Mutations in a minibinder against an excisionase-family DNA-binding protein

A binder for this site had to cover a largely nonpolar surface, rich in leucine, isoleucine and alanine, while also accommodating loop backbone and a neighbouring arginine and aspartate. The target was an excisionase-family DNA binding domain-containing protein from Streptosporangiaceae, and the binder was a helical protein of 88 residues. All structures and outcomes described here were computed with a structural model and, though plausible, have not been checked by experiment.

Target sequence: MRLPERATMTVTETARILGIHRDTAYDAVRRGDLPAIRVGRAILVPTALLAAMLGLPAPGAGDVAPP

Starting binder sequence: MSSRRKVSRRELVEFVRKNLSMIMNFGKRSKEAGGSISPEEVARNLKKMPEAFAAGVKVVLEANGYEVDEESEEELRRIVKEEIERLQ

Here is the predicted structure of the unmutated complex.
């Protein structure tokens, strides 16, 4: 399994990677159980934190462009 | 330009602990729901690749208006290793 090269992911993308329903992922963000940041109106998950959770290579090794 | 806040060591510790707690709690809830990840697996993964977690916390800090210069990033990496080593 491989994560996108982007620095952040949508909550929907995160849910798909984690194998959970989209609503479950949004609930986790609201509870503070899934790390998220706000960029404008978007709620985004830092890809490197998801990579750390799953034991996957982080895209931040090269400081990829912001989303 | 110089109005960005330089992150303090206290703030580094705070953000590391908060985000670590969040992903450990996610592992616990995933296990309870019958998912494939668990807090034990998250801890194992963090110990294997602490650099990913540090990179992620840096993104969170920057989104919160902090400047994370090279010195602060080195300190962040040290704090991450210390906190991860405390995990079972």
């Amino acid at each position: 399994m491989r994560l996108p090269e982007r620095a952040t992911m949508t909550v929907t993308e995160t849910a798909r990677i984690l194998g959970i329903h989209r609503d479950t992922a949004y609930d986790a963000v609201r509870r503070g159980d899934l790390p998220a940041i706000r960029v404008g109106r978007a709620i985004l998950v830092p890809t490197a934190l998801l990579a750390a959770m799953l034991g996957l290579p982080a895209p931040g090794a090269g400081d990829v462009a912001p989303p | 330009m110089s109005s960005r806040r330089k992150v303090s060591r206290r703030e580094l510790v705070e953000f590391v602990r908060k985000n670590l707690s969040m992903i450990m709690n996610f592992g616990k809830r995933s296990k309870e729901a019958g998912g494939s990840i668990s807090p034990e697996e998250v801890a194992r993964n963090l110990k294997k690749m602490p650099e990913a977690f540090a990179a992620g916390v840096k993104v969170v800090l920057e989104a919160n208006g902090y400047e994370v210069d090279e010195e602060s990033e080195e300190e962040l990496r040290r704090i991450v290793k210390e906190e991860i080593e405390r995990l079972q």

The starting binder met the target through its first three helices and the loops between them. Each variant was made from, and compared with, the best design up to that point, called the working design. All mutations were in the binder.

(1) N45E replaced a helix 2 asparagine that hydrogen-bonded to the backbone of target M53 and L54 and lay against those residues and G55. The modelled interaction became much weaker, and the mutation was discarded. No reliable placement emerged for E45, so its contacts could not be described. Glutamate cannot donate hydrogen bonds as an amide does, and it probably brought an unpartnered negative charge close to the target's backbone carbonyls.

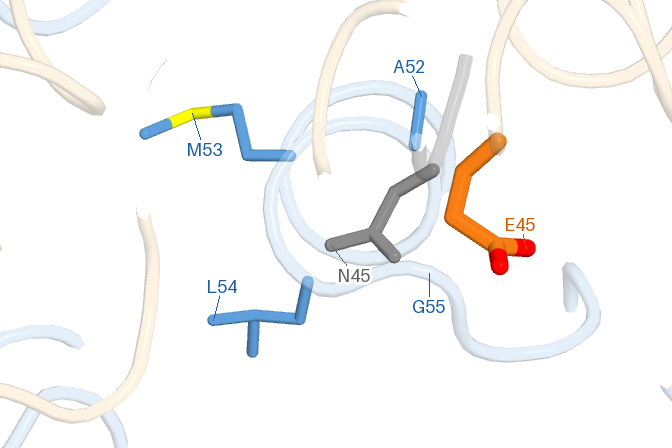
N45E beside target A52, M53, L54 and G55, with the old side chain in gray, the new one in orange and target residues in blue. Only one of the repeated predictions is pictured each time, with dashes for its possible hydrogen bonds; the text goes by what most predictions agree on, which may be fewer bonds.

(2) E41N removed a negative charge from a helix 2 position that had no persistent contact with the target. The mutation was expected to enhance affinity and entered the working design. N41 made no lasting contact either, and binder N45 lost its hydrogen bond to the backbone of target L54. The contacts therefore did not explain the gain.

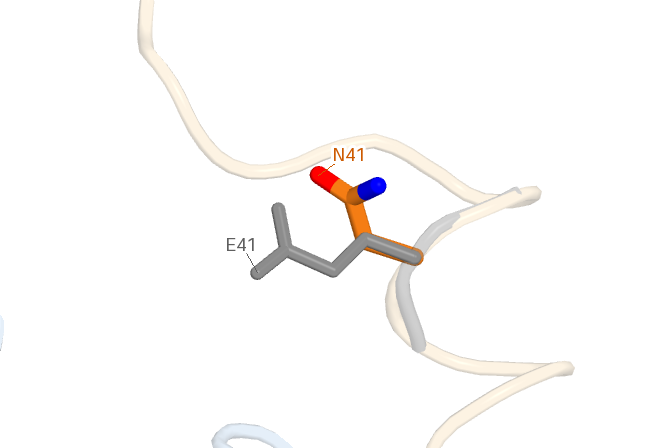
E41N, with no target residue near enough to be shown.

(3) E70D shortened an acidic side chain in helix 4 that did not consistently reach the target. The modelled interaction stayed about the same, and E70 was retained. D70 likewise found no regular partner, as seemed reasonable for a conservative exchange outside the interface.

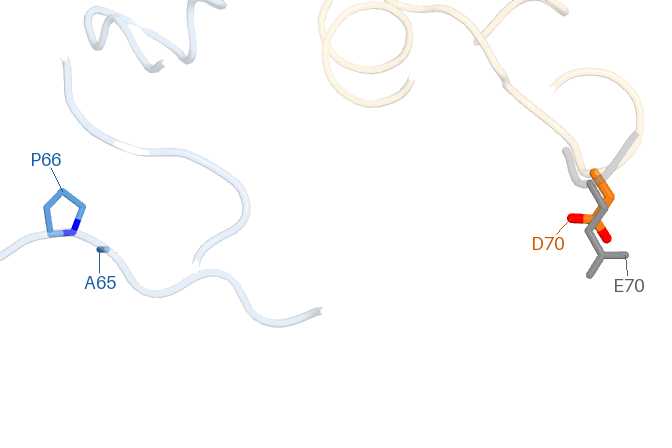
E70D with target A65 and P66.

(4) F26Y added a hydroxyl to the helix 1 ring that rested against target L18, A28, D33, L34 and M53. Predicted affinity was essentially unchanged, so the working design kept F26. The tyrosine touched target L18, D33 and M53 but no longer A28 or L34, while binder N45 regained its hydrogen bond to target L54. This mostly nonpolar patch apparently tolerated the hydroxyl without rewarding it.

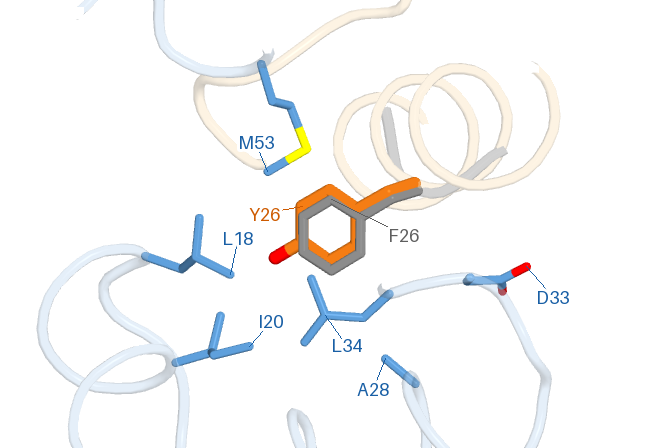
F26Y among target L18, I20, A28, D33, L34 and M53.

(5) I23L moved the branch point of a helix 1 side chain in contact with target P35 and M53. The modelled interaction grew stronger, and the mutation was carried forward with E41N. L23 kept the same partners. Elsewhere, binder L46 and M49 gained contact with target A52 as binder F53 lost it, and the hydrogen bond from binder N45 to target L54 returned. Leucine suits a helix better than isoleucine does, and its shape may have let the surrounding residues settle more favorably.

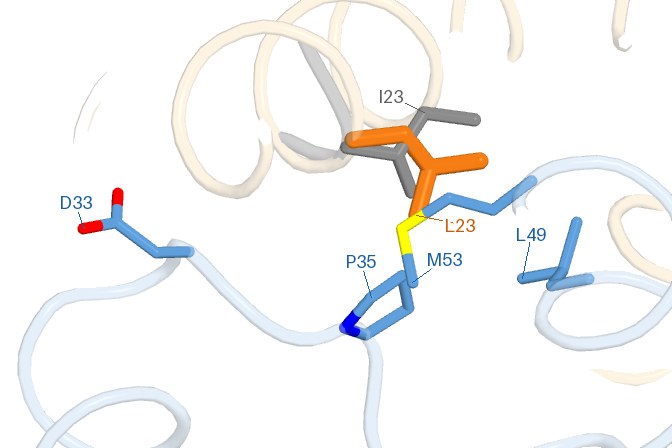
I23L with target D33, P35, L49 and M53.

(6) R77K exchanged one basic residue for another in helix 4, where the arginine had no stable partner on the target. No appreciable effect on affinity was predicted, and the variant was set aside. The lysine preserved the charge and also stayed out of regular contact.

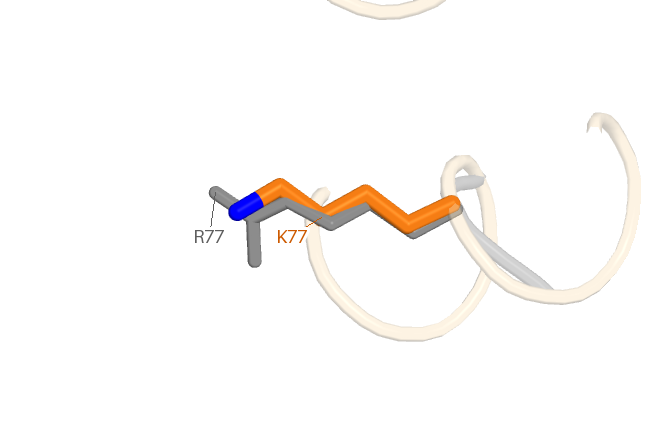
R77K, with no target residue within drawing distance.

(7) R29D reversed the charge of a helix 1 arginine that formed a salt bridge with target D33 and lay against the similarly charged target R31. This was expected to reduce affinity, and R29 stayed. D29 put a negative charge near target D33. Binder N45 also lost its hydrogen bond to target L54, and binder M49 its contact with target A52. Repulsion between the carboxylates was the likely cause of the decline.

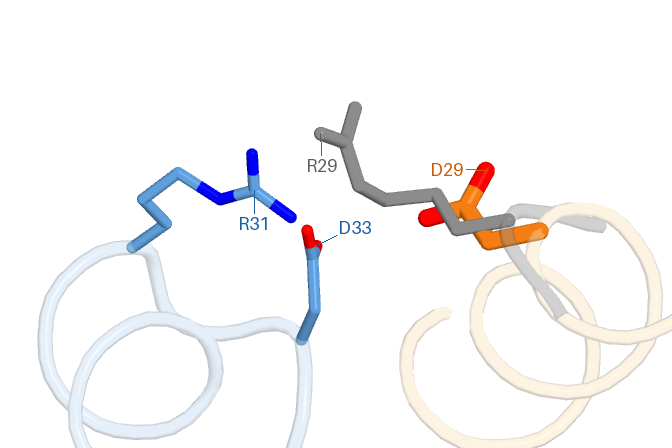
R29D beside target R31 and D33.

(8) F53I put a smaller, branched side chain in place of a helix 3 ring that leaned on target L49. The result was a stronger modelled interaction, and F53I joined E41N+I23L in the working design. I53 only grazed target L49 and A52, but binder N19 and L23 now reached target L49. Target L54 lost both its contact with binder I37 and its hydrogen bond with binder N45. Removing the ring may have made room for helix 1 to close against the target.

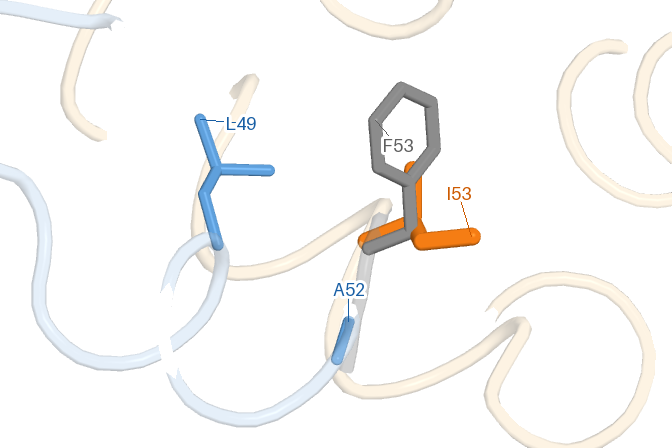
Binder mutation F53I with target L49 and A52.

(9) E73M made a helix 4 position nonpolar, replacing a glutamate that had no sustained target contact. The modelled interaction was about as strong as before, and the mutation was not adopted. M73 did not engage the target either, so its hydrophobic surface presumably went unused.

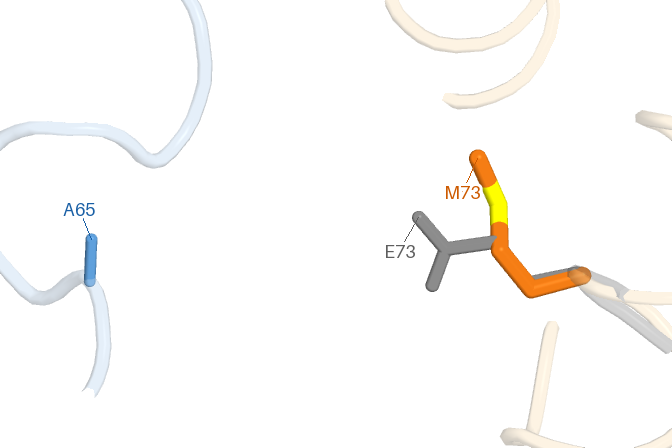
E73M with target A65.

(10) R29Q substituted a neutral amide for the arginine that touched target R31 and formed a salt bridge with target D33. Expected affinity hardly moved, and the working design kept R29. Q29 made only glancing contact with target D33. Together with variant 7, this suggested that losing the salt bridge cost little, perhaps because repulsion from target R31 went with it, whereas introducing a negative charge carried a penalty.

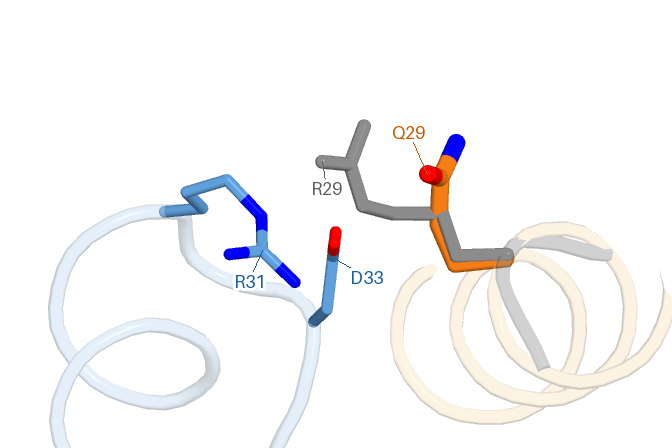
R29Q beside target R31 and D33.

(11) V57L enlarged a helix 3 residue that just brushed target L49. A large reduction in affinity was predicted, and V57 was retained. L57 made fuller contact with target L49, but binder N19 and L23 lost theirs, and N19 replaced binder M22 against target P35. New contacts also formed from binder L46 to target M53 and from binder A52 to target A52. The larger side chain probably displaced helix 1, at a cost that the added contacts did not repay.

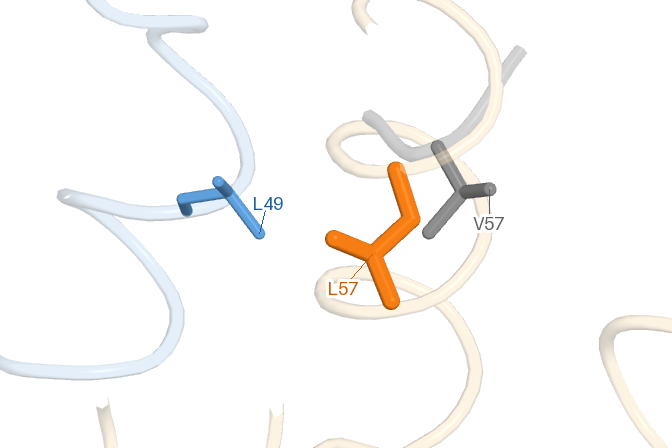
V57L with target L49.

(12) L46Y introduced a large aromatic residue in helix 2, where leucine sat against target A52. The modelled interaction weakened sharply, and the variant was dropped. Y46 scarcely reached target A52, while binder L23 parted from target L49 and binder M22 from target D33. Binder N25, I37 and I53 gained contacts with target D33, L54 and A52, respectively. Such scattered changes suggested that tyrosine did not fit the available space and shifted the binder on the target.

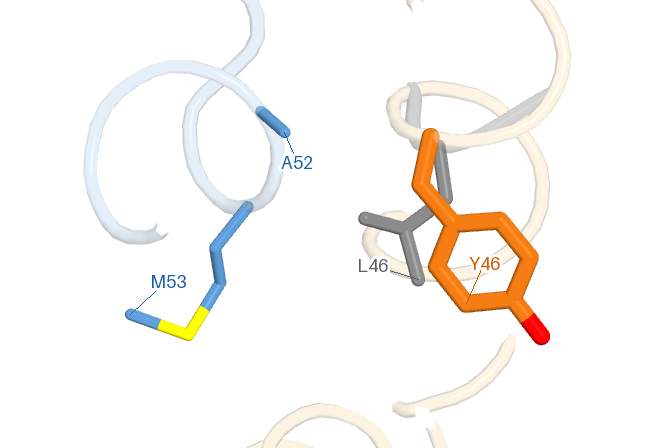
L46Y with target A52 and M53.

(13) L23H placed a polar ring at the helix 1 position that contacted target P35, L49 and M53. It was expected to reduce affinity greatly, so L23 remained. H23 had the same neighbours, and binder M22 additionally touched target L34. The penalty was probably chemical, since burying histidine among nonpolar side chains strips water from its nitrogens without supplying other hydrogen-bond partners.

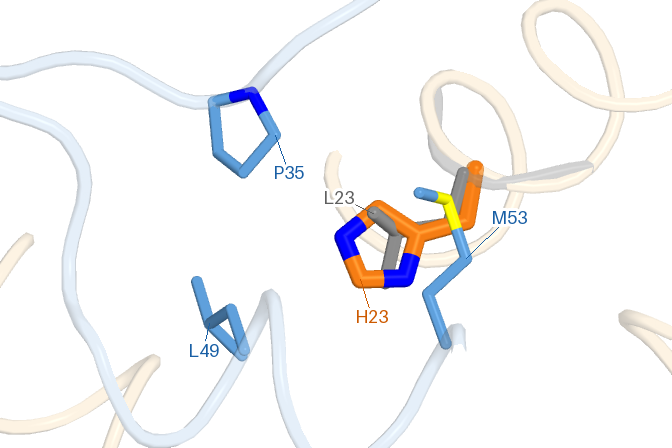
L23H among target P35, L49 and M53.

(14) R77K was tried again, now in a working design that included F53I, with the arginine still lacking a regular target contact. The strength of the modelled interaction was little altered, and R77 was kept. As in variant 6, the lysine formed no lasting contact.

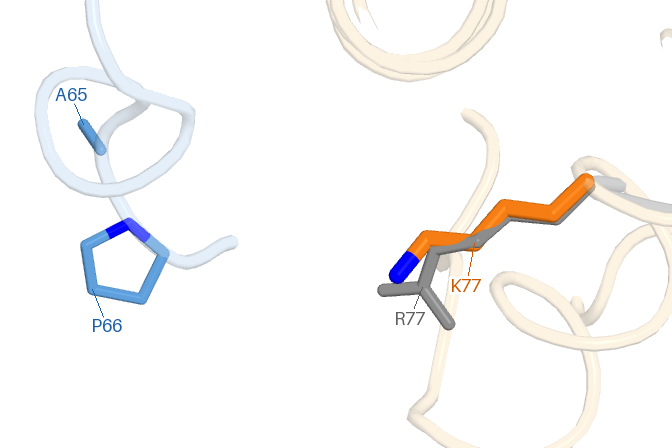
R77K with target A65 and P66.

(15) I53L exchanged the helix 3 isoleucine, which lightly touched target L49 and A52, for its isomer. The modelled interaction got weaker, and I53 stayed. L53 touched the same residues just as lightly, but binder N19 and L23 lost target L49. Binder M49 moved from target A52 to L56, binder A52 met target A52, and binder N45 regained its hydrogen bond to target L54. Isoleucine branches close to the backbone and may have left room for helix 1 that neither leucine nor phenylalanine allowed.

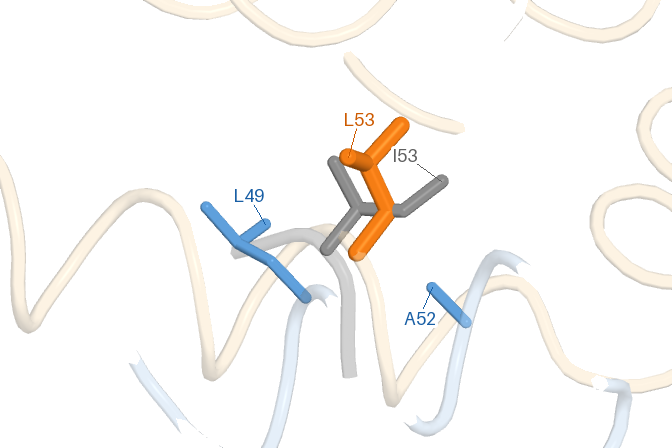
Binder mutation I53L with target L49 and A52.

(16) R77F replaced the helix 4 arginine, which had no consistent target partner, with an aromatic residue. Predicted affinity remained at about the same level, and the mutation was not carried forward. F77 found no stable contact. Binder E51 gained one with target A61, apparently to little effect.

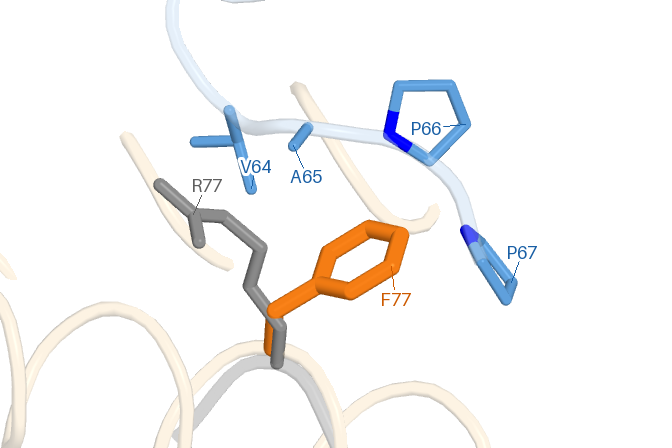
R77F with target V64, A65, P66 and P67.

(17) M22H changed a helix 1 methionine that lay along target G32, D33 and P35. The modelled interaction became neither clearly stronger nor weaker, and M22 was retained. H22 hydrogen-bonded to the backbone of target G32 and contacted target G32, L34 and P35, while binder N25 reached target D33. However, binder F26 lost target A28 and D33, and binder R29 no longer rested on target R31. These gains and losses may have cancelled out.

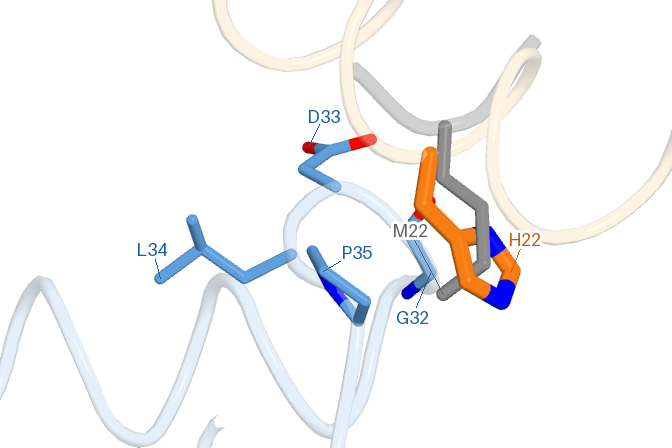
M22H beside target G32, D33, L34 and P35.

(18) M22A cut the same methionine, in contact with target G32, D33 and P35, back to a methyl side chain. The mutation was expected to leave affinity much as it was, and the working design did not change. A22 still touched target D33 and P35, which suggested that the rest of the methionine contributed little.

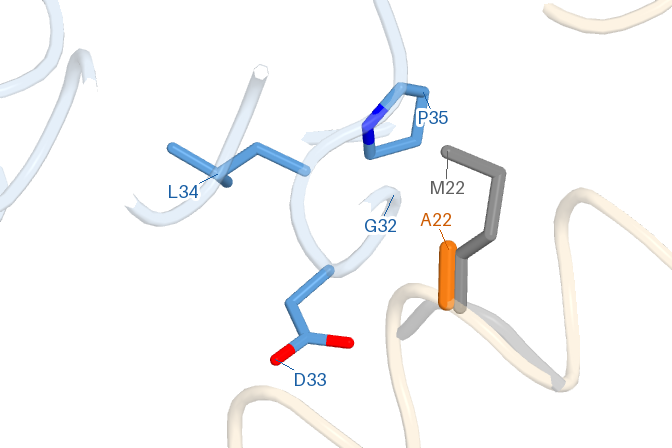
M22A beside target G32, D33, L34 and P35.

The best design overall was I23L+E41N+F53I. Its modelled interaction was much stronger than that of the starting binder, and its interface was predicted with confidence.

Final binder sequence: MSSRRKVSRRELVEFVRKNLSMLMNFGKRSKEAGGSISPENVARNLKKMPEAIAAGVKVVLEANGYEVDEESEEELRRIVKEEIERLQ

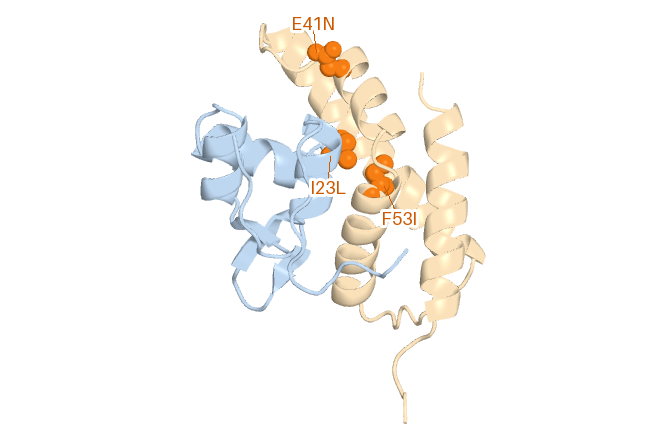
The whole final complex, with the target in pale blue, the binder in pale orange and the side chains that differ from the start as orange spheres.

Taken together, the predictions favored a closely fitted nonpolar face centred on target P35, L49, A52 and M53. Binder position 23 did best with leucine, less well with isoleucine and poorly with histidine. An aromatic ring at binder position 26 covered the patch around target L18, L34 and M53, with tyrosine offering no advantage over phenylalanine. Binder V42, L46 and M49 lay against target A52 or M53. Binder V59 met target P46, and binder V60 and A63 met target I37, although these helix 3 residues were never varied.

Beside target L49, the predictions favored compact, β-branched side chains, namely isoleucine at binder position 53 and valine at 57, which apparently let N19 and L23 reach the target. They also favored asparagine over glutamate at binder position 45, where it hydrogen-bonded to the backbone of target M53, and at position 41, where the reason was unclear. The hydrogen bond to target L54 came and went without tracking the outcomes. Binder position 29 accepted arginine or glutamine, and positions 22, 70, 73 and 77 were indifferent to the replacements tried. For predicted affinity, the binder features to avoid were a negative charge at 29 or 45, a polar ring at 23, and side chains reaching farther than leucine at 46, isoleucine at 53 or valine at 57.